Mutating a minibinder against a FAS1-like dehydratase domain

A tryptophan sits on a helix of the target, at a site that also takes in loops and the edge of a β-sheet. The target is a FAS1-like dehydratase domain-containing protein from Bacillaceae, and its partner is a 64-residue minibinder. All structures and effects on binding described here are computed predictions, not measurements.

Target sequence: MIDKKWIGAKTDWIPITVTSKQIEQFCQTIDEKNPLYLDKHAAKKAGYEDILLPPTYPILFWQRLKIPWLIGDFTMIQSEQSFSYKQTLIANKRYHCQIDLKKLRTRGKQQFIVHRLSIVDKDKLAATSDTTMVLRYTEE

Starting binder: MEKSFKFKIDPNDPELQKAFKKLVKKNGLDPDKISIPELNPEYFPLALKVFSYYPMKKNRKIIF

This is the structural model for those sequences.
């Protein structure tokens, strides 16, 4: 289970660039056909520099980050994701991302946990995503 | 453009479990040893793949 000393901890910032091919593969997996994710000409006509990342794509950025406080086997009882976009994320553009442990409450073997994924375009916040989880841990 | 939305994930949804087990098999792992909701820190990043695409498959109104 997460130690309370980690409340407010942050990962390193890492560079993130998502290719058009990665977005195409994501869309293919879910049979998504919206041309804003698949056709650069359509995206440019709508006023974007390139095709868009699908709205929930940034959850995959977690795979690139080291999260040293997430330890122990658990049962996920409940989860919620929220997203707040200040700008739309686009393919082939360099962003940086970081996760921080915003909230932690422990009751017995259960924890209520909020992580925030932050995505920046140089010095500007582009988006955030909060992942709320209720986890139950098993005994050793 | 500014936009906000939320999506709840039911860890016990059979469609989620099916999608995850398929992904586990594709990654050369044993789908009988790894499941949602039963996770550990080693396999949690793999579960995040289905957490990313599953909401859009379930709710086509999650769009820009």
């Amino acid at each position: 289970m997460i130690d309370k000393k980690w409340i407010g901890a942050k990962t390193d910032w890492i560079p993130i660039t998502v290719t058009s091919k990665q977005i195409e593969q994501f869309c293919q997996t879910i049979d998504e056909k919206n041309p804003l994710y698949l056709d650069k000409h359509a995206a440019k006509k709508a006023g974007y520099e390139d095709i868009l990342l699908p709205p929930t794509y940034p959850i995959l950025f977690w795979q690139r980050l080291k999260i040293p406080w997430l330890i122990g086997d658990f049962t996920m009882i409940q989860s919620e994701q929220s997203f707040s976009y200040k700008q739309t994320l686009i393919a082939n553009k360099r962003y940086h991302c970081q996760i921080d442990l915003k909230k932690l409450r422990t009751r017995g073997k259960q924890q209520f946990i909020v992580h925030r994924l932050s995505i920046v375009d140089k010095d500007k916040l582009a988006a955030t995503s909060d992942t709320t989880m209720v986890l139950r841990y098993t005994e050793e | 453009m500014e936009k906000s939305f939320k999506f709840k994930i039911d860890p016990n949804d059979p469609e989620l479990q099916k999608a995850f087990k398929k992904l586990v098999k594709k990654n050369g792992l044993d789908p009988d040893k790894i499941s949602i909701p039963e996770l550990n820190p080693e396999y949690f990043p793999l579960a995040l793949k289905v957490f990313s695409y599953y909401p859009m498959k379930k709710n086509r109104k999650i769009i820009f």

At the start, the binder's first strand pairs with the target's strand from Ser79 to Tyr85. Its second helix lies across target residues that include the tryptophan, Trp62, along with Phe26 and Ile30. Each design mutates the best binder so far, the incumbent, and is compared with it.

Design 1, Pro11Arg + Phe64Tyr, is predicted to be deleterious. At the binder's C-terminus, tyrosine keeps the phenylalanine's contacts and adds a hydrogen bond to the backbone of target Leu53. In a binder loop, Pro11 lay against target Met76, Ile77 and Gln78, whereas arginine retains only Ile77. Losing proline's fit and rigidity may outweigh the new bond, though the two effects cannot be separated.

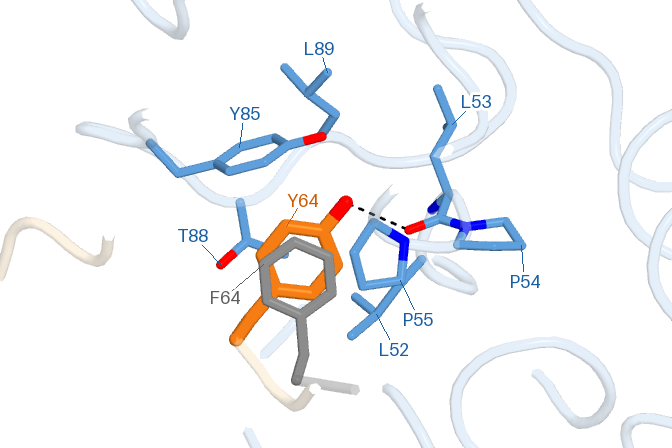
Phe64Tyr near target Leu52, Leu53, Pro55, Tyr85 and Thr88, with the old side chain gray, the new one orange and target residues blue. Only one of the repeated predictions is pictured each time, with dashes for its possible hydrogen bonds; a bond that most other predictions lack is treated as absent in the text.

Design 2, Pro41Lys + Tyr53Gln, improves the modelled interface. Loop residue Pro41 touched target Ile71; lysine instead rests against target Phe74 and forms a backbone hydrogen bond with it, plausibly helped by the amide hydrogen that proline lacks. On the binder's second helix, Gln53 keeps the tyrosine's contacts with target Phe26 and Ile30 but loses Thr29. The credit belongs to the pair, and this design becomes the incumbent.

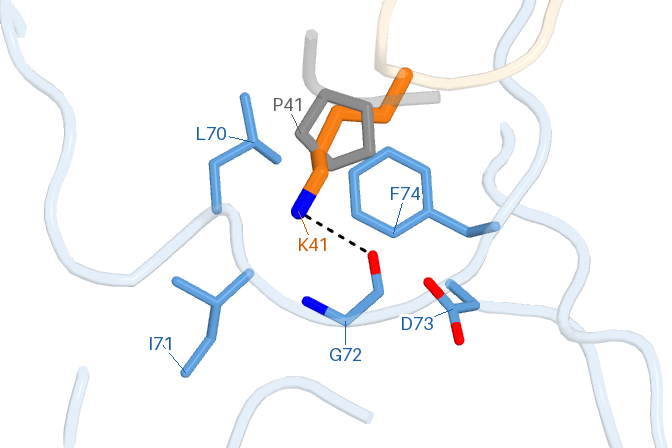
Pro41Lys beside the target stretch from Leu70 to Phe74.

With design 3, Glu38Asp + Pro45Ser, predicted binding is weaker. The binder's Glu38, in a loop, formed a salt bridge with target Arg136. Aspartate, one carbon shorter, keeps a hydrogen bond to target Thr75 but loses the bridge. On the second helix, Ser45 adds a side-chain hydrogen bond to target Gln63, yet binder Lys41 lets go of target Phe74. Either mutation could be responsible.

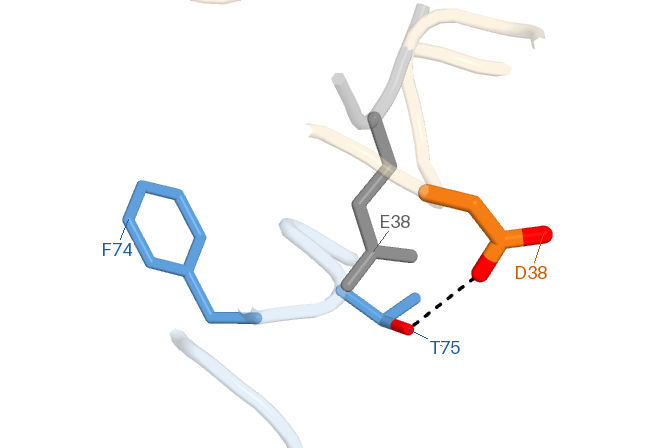
Glu38Asp near target Phe74 and Thr75, with the old binder superimposed on the new pose.

Design 4, Glu38Arg, is predicted to be deleterious. The glutamate's hydrogen bond to target Thr75 and its salt bridge to Arg136 both vanish, and the arginine only grazes target Phe74 and Thr75. A positive side chain is presumably a poor replacement for an acid that reaches a target arginine.

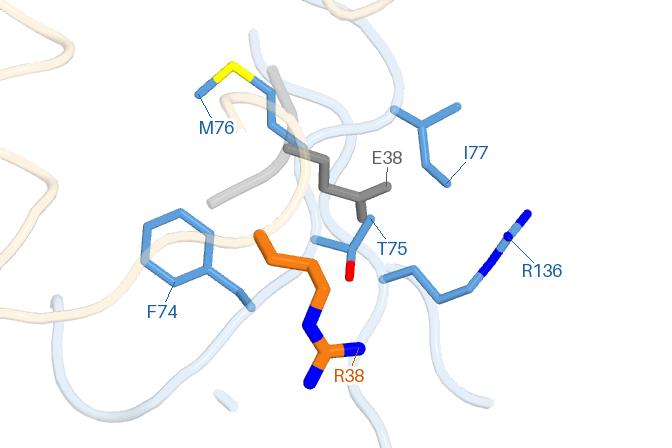
Glu38Arg with target Phe74 to Ile77 and Arg136.

In design 5, Phe44Met, the modelled interface deteriorates sharply. From the binder's second helix, Phe44 nestles against target Trp62, Met76 and Met133; methionine keeps only Met76. Both side chains are hydrophobic, so this lone mutation suggests that shape matters here: a broad, rigid ring can span a patch that a thin, flexible chain cannot.

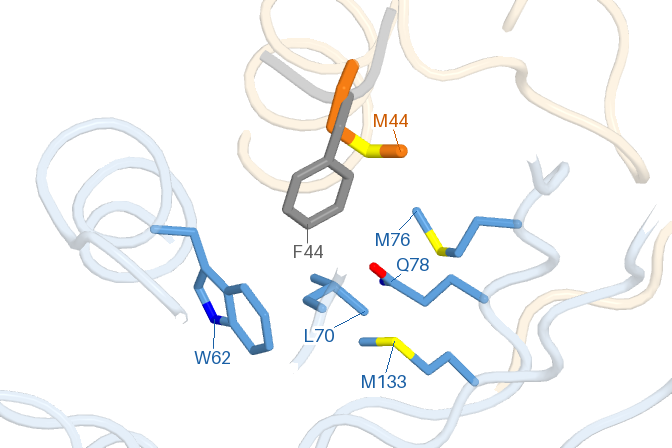
Phe44Met among target Trp62, Leu70, Met76, Gln78 and Met133.

Design 6, Phe5Val + Lys6Arg, makes predicted binding much weaker. Both positions lie in the binder's first strand. Valine preserves the backbone pairing with target Phe83 but loses the ring's contacts with target Pro55 and Thr56. Arg6 stays against target Ser82 and gains a salt bridge to Glu80. The lost hydrophobic bulk is the likelier cause, though neither mutation is tested alone.

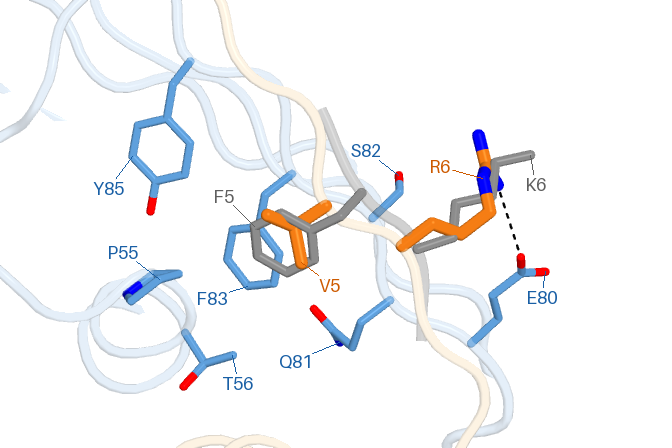
Phe5Val + Lys6Arg with target Pro55, Thr56, Glu80 to Phe83 and Tyr85.

Design 7, Met1His + Lys49Leu, is predicted to be deleterious. The binder's first residue only brushes the target near Tyr85, before and after. On the second helix, leucine settles against target Leu60, which lysine hardly reached. Elsewhere, binder Phe44 loses target Met133, and binder Phe64 loses a hydrogen bond to target Tyr37. The local contacts do not explain the decline.

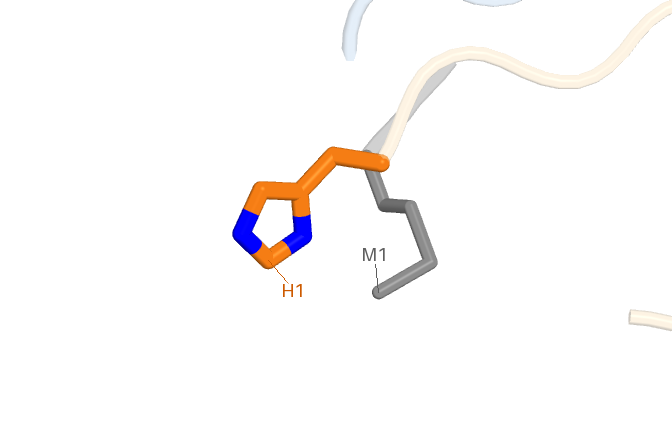
Met1His, with no target residue close enough to be drawn.

For design 8, Lys8Ser, predicted binding is weaker. In the binder's first strand, Lys8 lies along target Glu80, while the short serine scarcely reaches it or Ser79. A long, positive side chain probably suits this acidic neighbor, even without a salt bridge in the model.

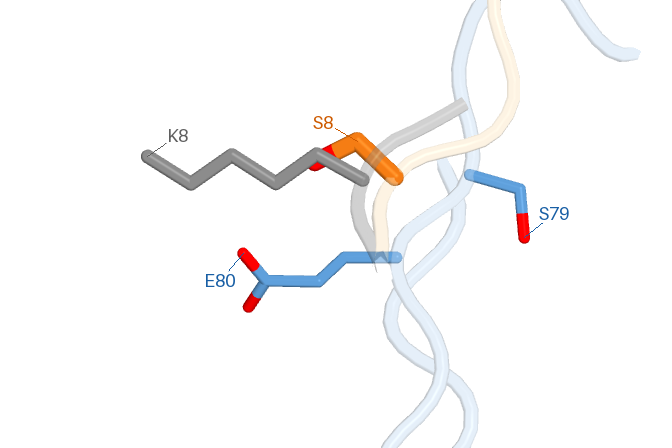
Lys8Ser opposite target Ser79 and Glu80.

With design 9, Pro11Phe + Arg60Asp, the modelled interface deteriorates. Phe11 exchanges proline's faint contact with target Ile77 for packing against Gln78. In the binder's C-terminal loop, Arg60 formed a salt bridge with target Glu32 and a hydrogen bond to the backbone of Ile30; aspartate makes no lasting contact. Putting an acid near Glu32 is a plausible cause, although position 11 may contribute.

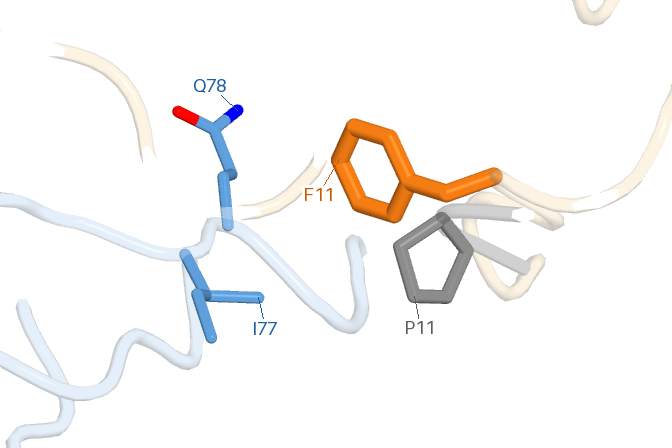
Pro11Phe beside target Ile77 and Gln78.

Design 10, Met1Phe, is predicted to be neutral. The methionine only skimmed target Tyr85 and Lys86, whereas the ring rests against Gln87 and Thr88. Contact between a chain end and polar loop residues may simply be worth little. The incumbent stays.

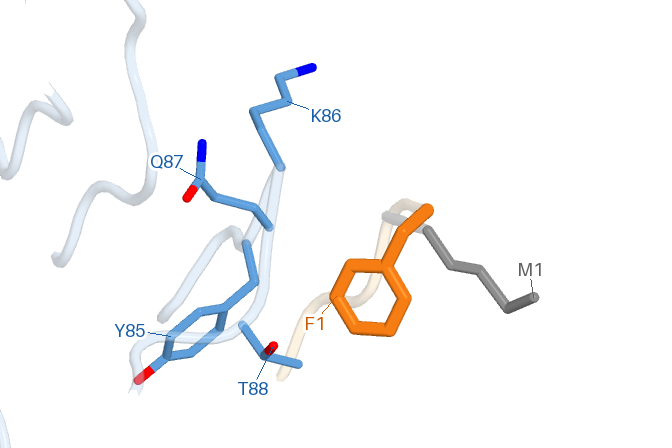
Met1Phe near the target segment from Tyr85 to Thr88.

Design 11, Ile9Leu, is predicted to be strongly deleterious. In the binder's first strand, leucine keeps the backbone hydrogen bond with target Ser79 but loses isoleucine's packing against Gln78, Ser79 and Gln81. The binder's Glu38 and Lys41 also lose their bonds to target Arg136 and Phe74. Isoleucine branches at the β-carbon, which favors strands, and moving that branch outward seems to unsettle more than its own position.

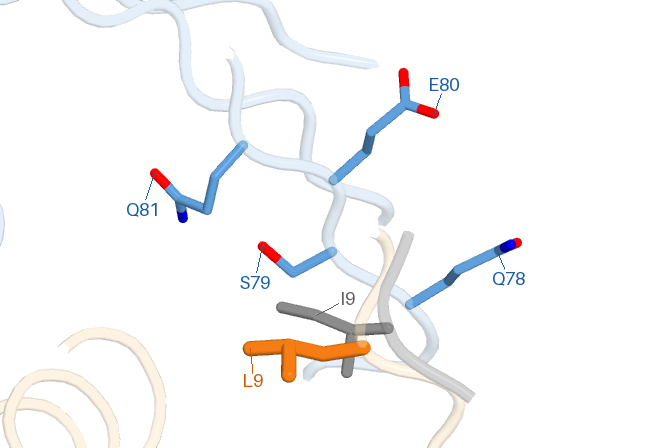
Ile9Leu along the target strand from Gln78 to Gln81.

In design 12, Phe51Tyr, predicted binding is stronger. This residue of the binder's second helix keeps its packing against target Ile77 and Gln78, and its backbone still bonds to Gln81. The added hydroxyl forms a hydrogen bond to the backbone of target Gln78. The gain probably comes from supplying a polar partner without sacrificing the ring's fit. This design is the new incumbent.

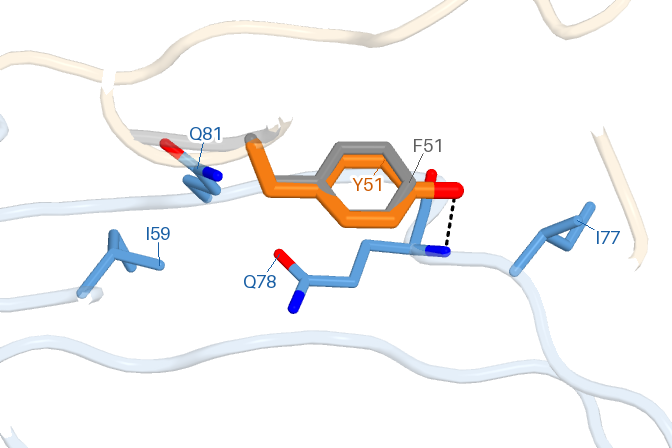
Phe51Tyr with target Ile59, Ile77, Gln78 and Gln81.

Design 13, Ser52Asp + Phe64Val, makes the modelled interface deteriorate badly. On the second helix, Ser52 fitted against target Phe26, Ile59 and Leu60, its backbone bonded to Thr56. Aspartate keeps only Ile59 of these and meets Gln81. At the binder's tail, valine retains target Pro55 and Tyr85 but loses Leu52. Placing a charge among hydrophobic residues is probably costly, though the smaller tail residue may share the blame.

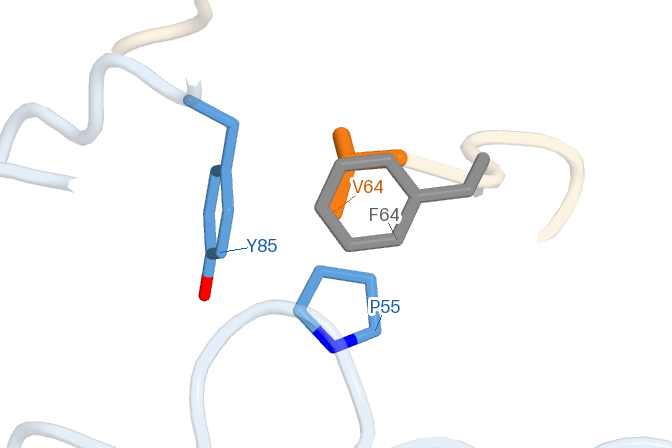
Phe64Val near target Pro55 and Tyr85, with the old binder superimposed on the new pose.

Design 14, Ser4Asn + Asn59Phe, leaves predicted binding about the same. In the first strand, Asn4 lies against target Ser84 and hydrogen-bonds to it, where serine made only glancing contact. Binder loop position 59 has no persistent target contact with either side chain. The new bond brings no net gain, so the incumbent is kept.

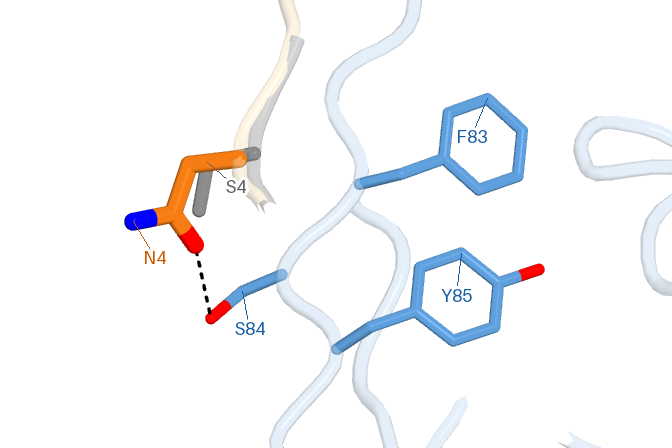
Ser4Asn opposite target Phe83, Ser84 and Tyr85.

Design 15, Met56Tyr + Phe64Asn, is predicted to be neutral. On the second helix, tyrosine keeps methionine's contacts with target Ile30, Glu32, Pro54, Pro55 and Thr56, loses Phe26 and adds a hydrogen bond to Glu32. Asn64 gives up the ring's packing against target Leu52, Pro55, Tyr85 and Thr88. A gain may offset a loss, or both changes may matter little. Neither is carried forward.

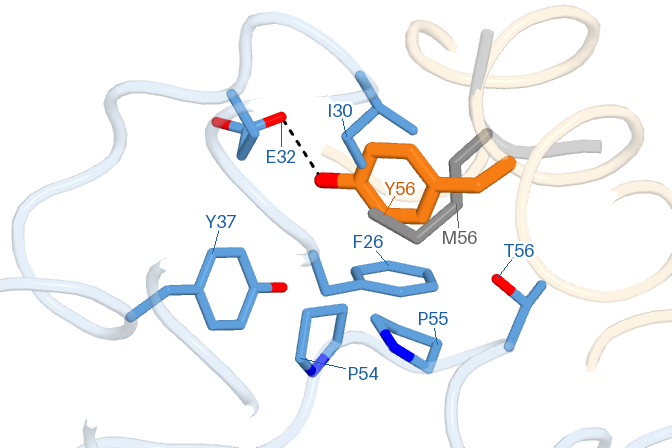
Met56Tyr among target Phe26, Ile30, Glu32, Tyr37 and Pro54 to Thr56.

With design 16, Phe44Ile + Tyr51Phe, predicted binding is far weaker. Ile44 touches target Phe74 instead of Trp62, Met76 and Met133. Phe51 loses the hydrogen bonds to target Gln78 and Gln81 and shifts to Met76. The result agrees with designs 5 and 12, which favor a ring at binder position 44 and a hydroxyl at 51, but the share of each is unknown.

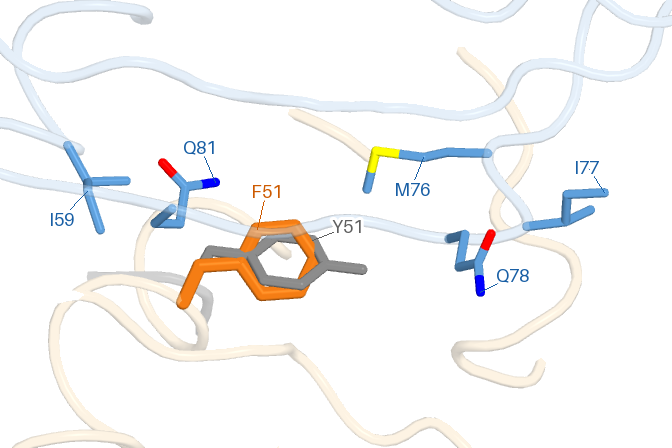
Tyr51Phe with target Ile59, Met76, Ile77, Gln78 and Gln81.

In design 17, Phe7Ala + Glu38Ser, the modelled interface deteriorates. Ala7 keeps the strand's backbone hydrogen bond with target Gln81. In this incumbent, binder Glu38 lies against target Ile77, and serine trades that contact for a hydrogen bond to Thr75. The contacts leave the cause unclear; the missing ring may have supported the binder's own fold, or serine may lack the necessary reach.

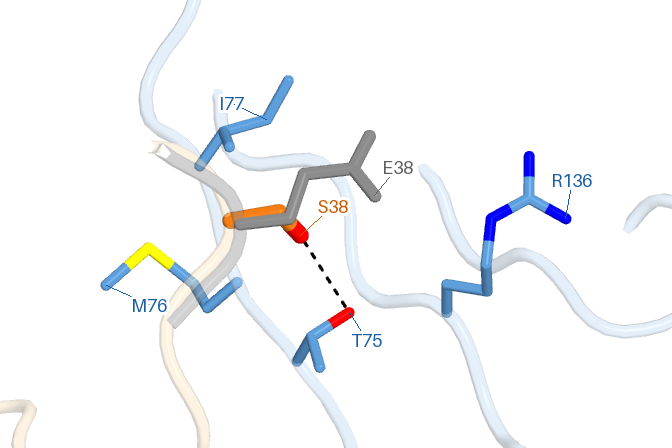
Glu38Ser near target Thr75, Met76, Ile77 and Arg136.

Design 18, Asn59Phe, is predicted to be deleterious. The loop asparagine had no lasting target contact, and the ring only brushes target Pro55. Farther away, binder Ile9 loses target Gln81, and binder Glu38 and Tyr51 lose target Ile77. The same mutation was neutral alongside Ser4Asn, which may have compensated, but the local contacts offer no clear explanation.

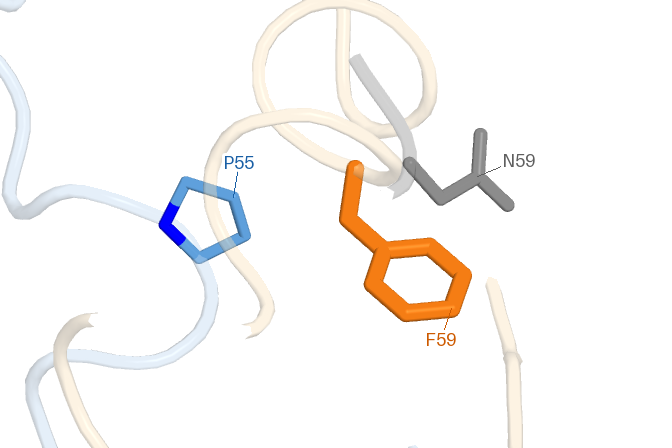
Asn59Phe near target Pro55, with the old binder superimposed on the new pose.

The best design overall is design 12, carrying Pro41Lys + Phe51Tyr + Tyr53Gln. Its predicted binding is far stronger than that of the starting binder, and its interface is modelled with confidence.

Final binder: MEKSFKFKIDPNDPELQKAFKKLVKKNGLDPDKISIPELNKEYFPLALKVYSQYPMKKNRKIIF

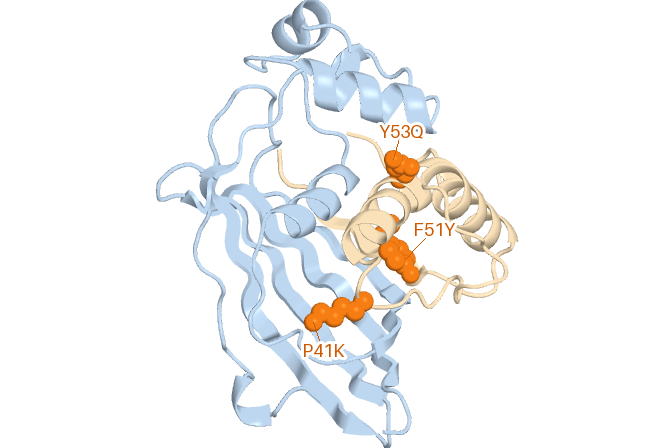
The whole final complex, with the target pale blue, the binder pale orange and the side chains that differ from the start as orange spheres.

The predictions favor a binder that pairs its backbone with the target's strand from Ser79 to Tyr85 and supports that pairing with well-fitted side chains. On the binder's strand, that means β-branched isoleucine at 9, a long basic residue at 8 facing target Glu80 and probably an aromatic ring at 5. On its helix, they favor phenylalanine at 44 against target Trp62, Met76 and Met133, and tyrosine at 51 to reach the backbone of target Gln78.

The evidence from paired mutations is less certain. It favors Lys41 together with Gln53, a small uncharged residue at 52, and arginine at 60 facing target Glu32. Glutamate at binder position 38 is preferred in every comparison, although its salt bridge is absent from the final model.

The predictions argue against removing the ring at 44, swapping leucine for isoleucine at 9, and reversing the charge at 38 or, probably, at 60. They give no reward for adding a ring at the binder's fringe, at 1 or 59. Against this target, a new contact seems most useful when the existing packing and backbone pairing survive intact.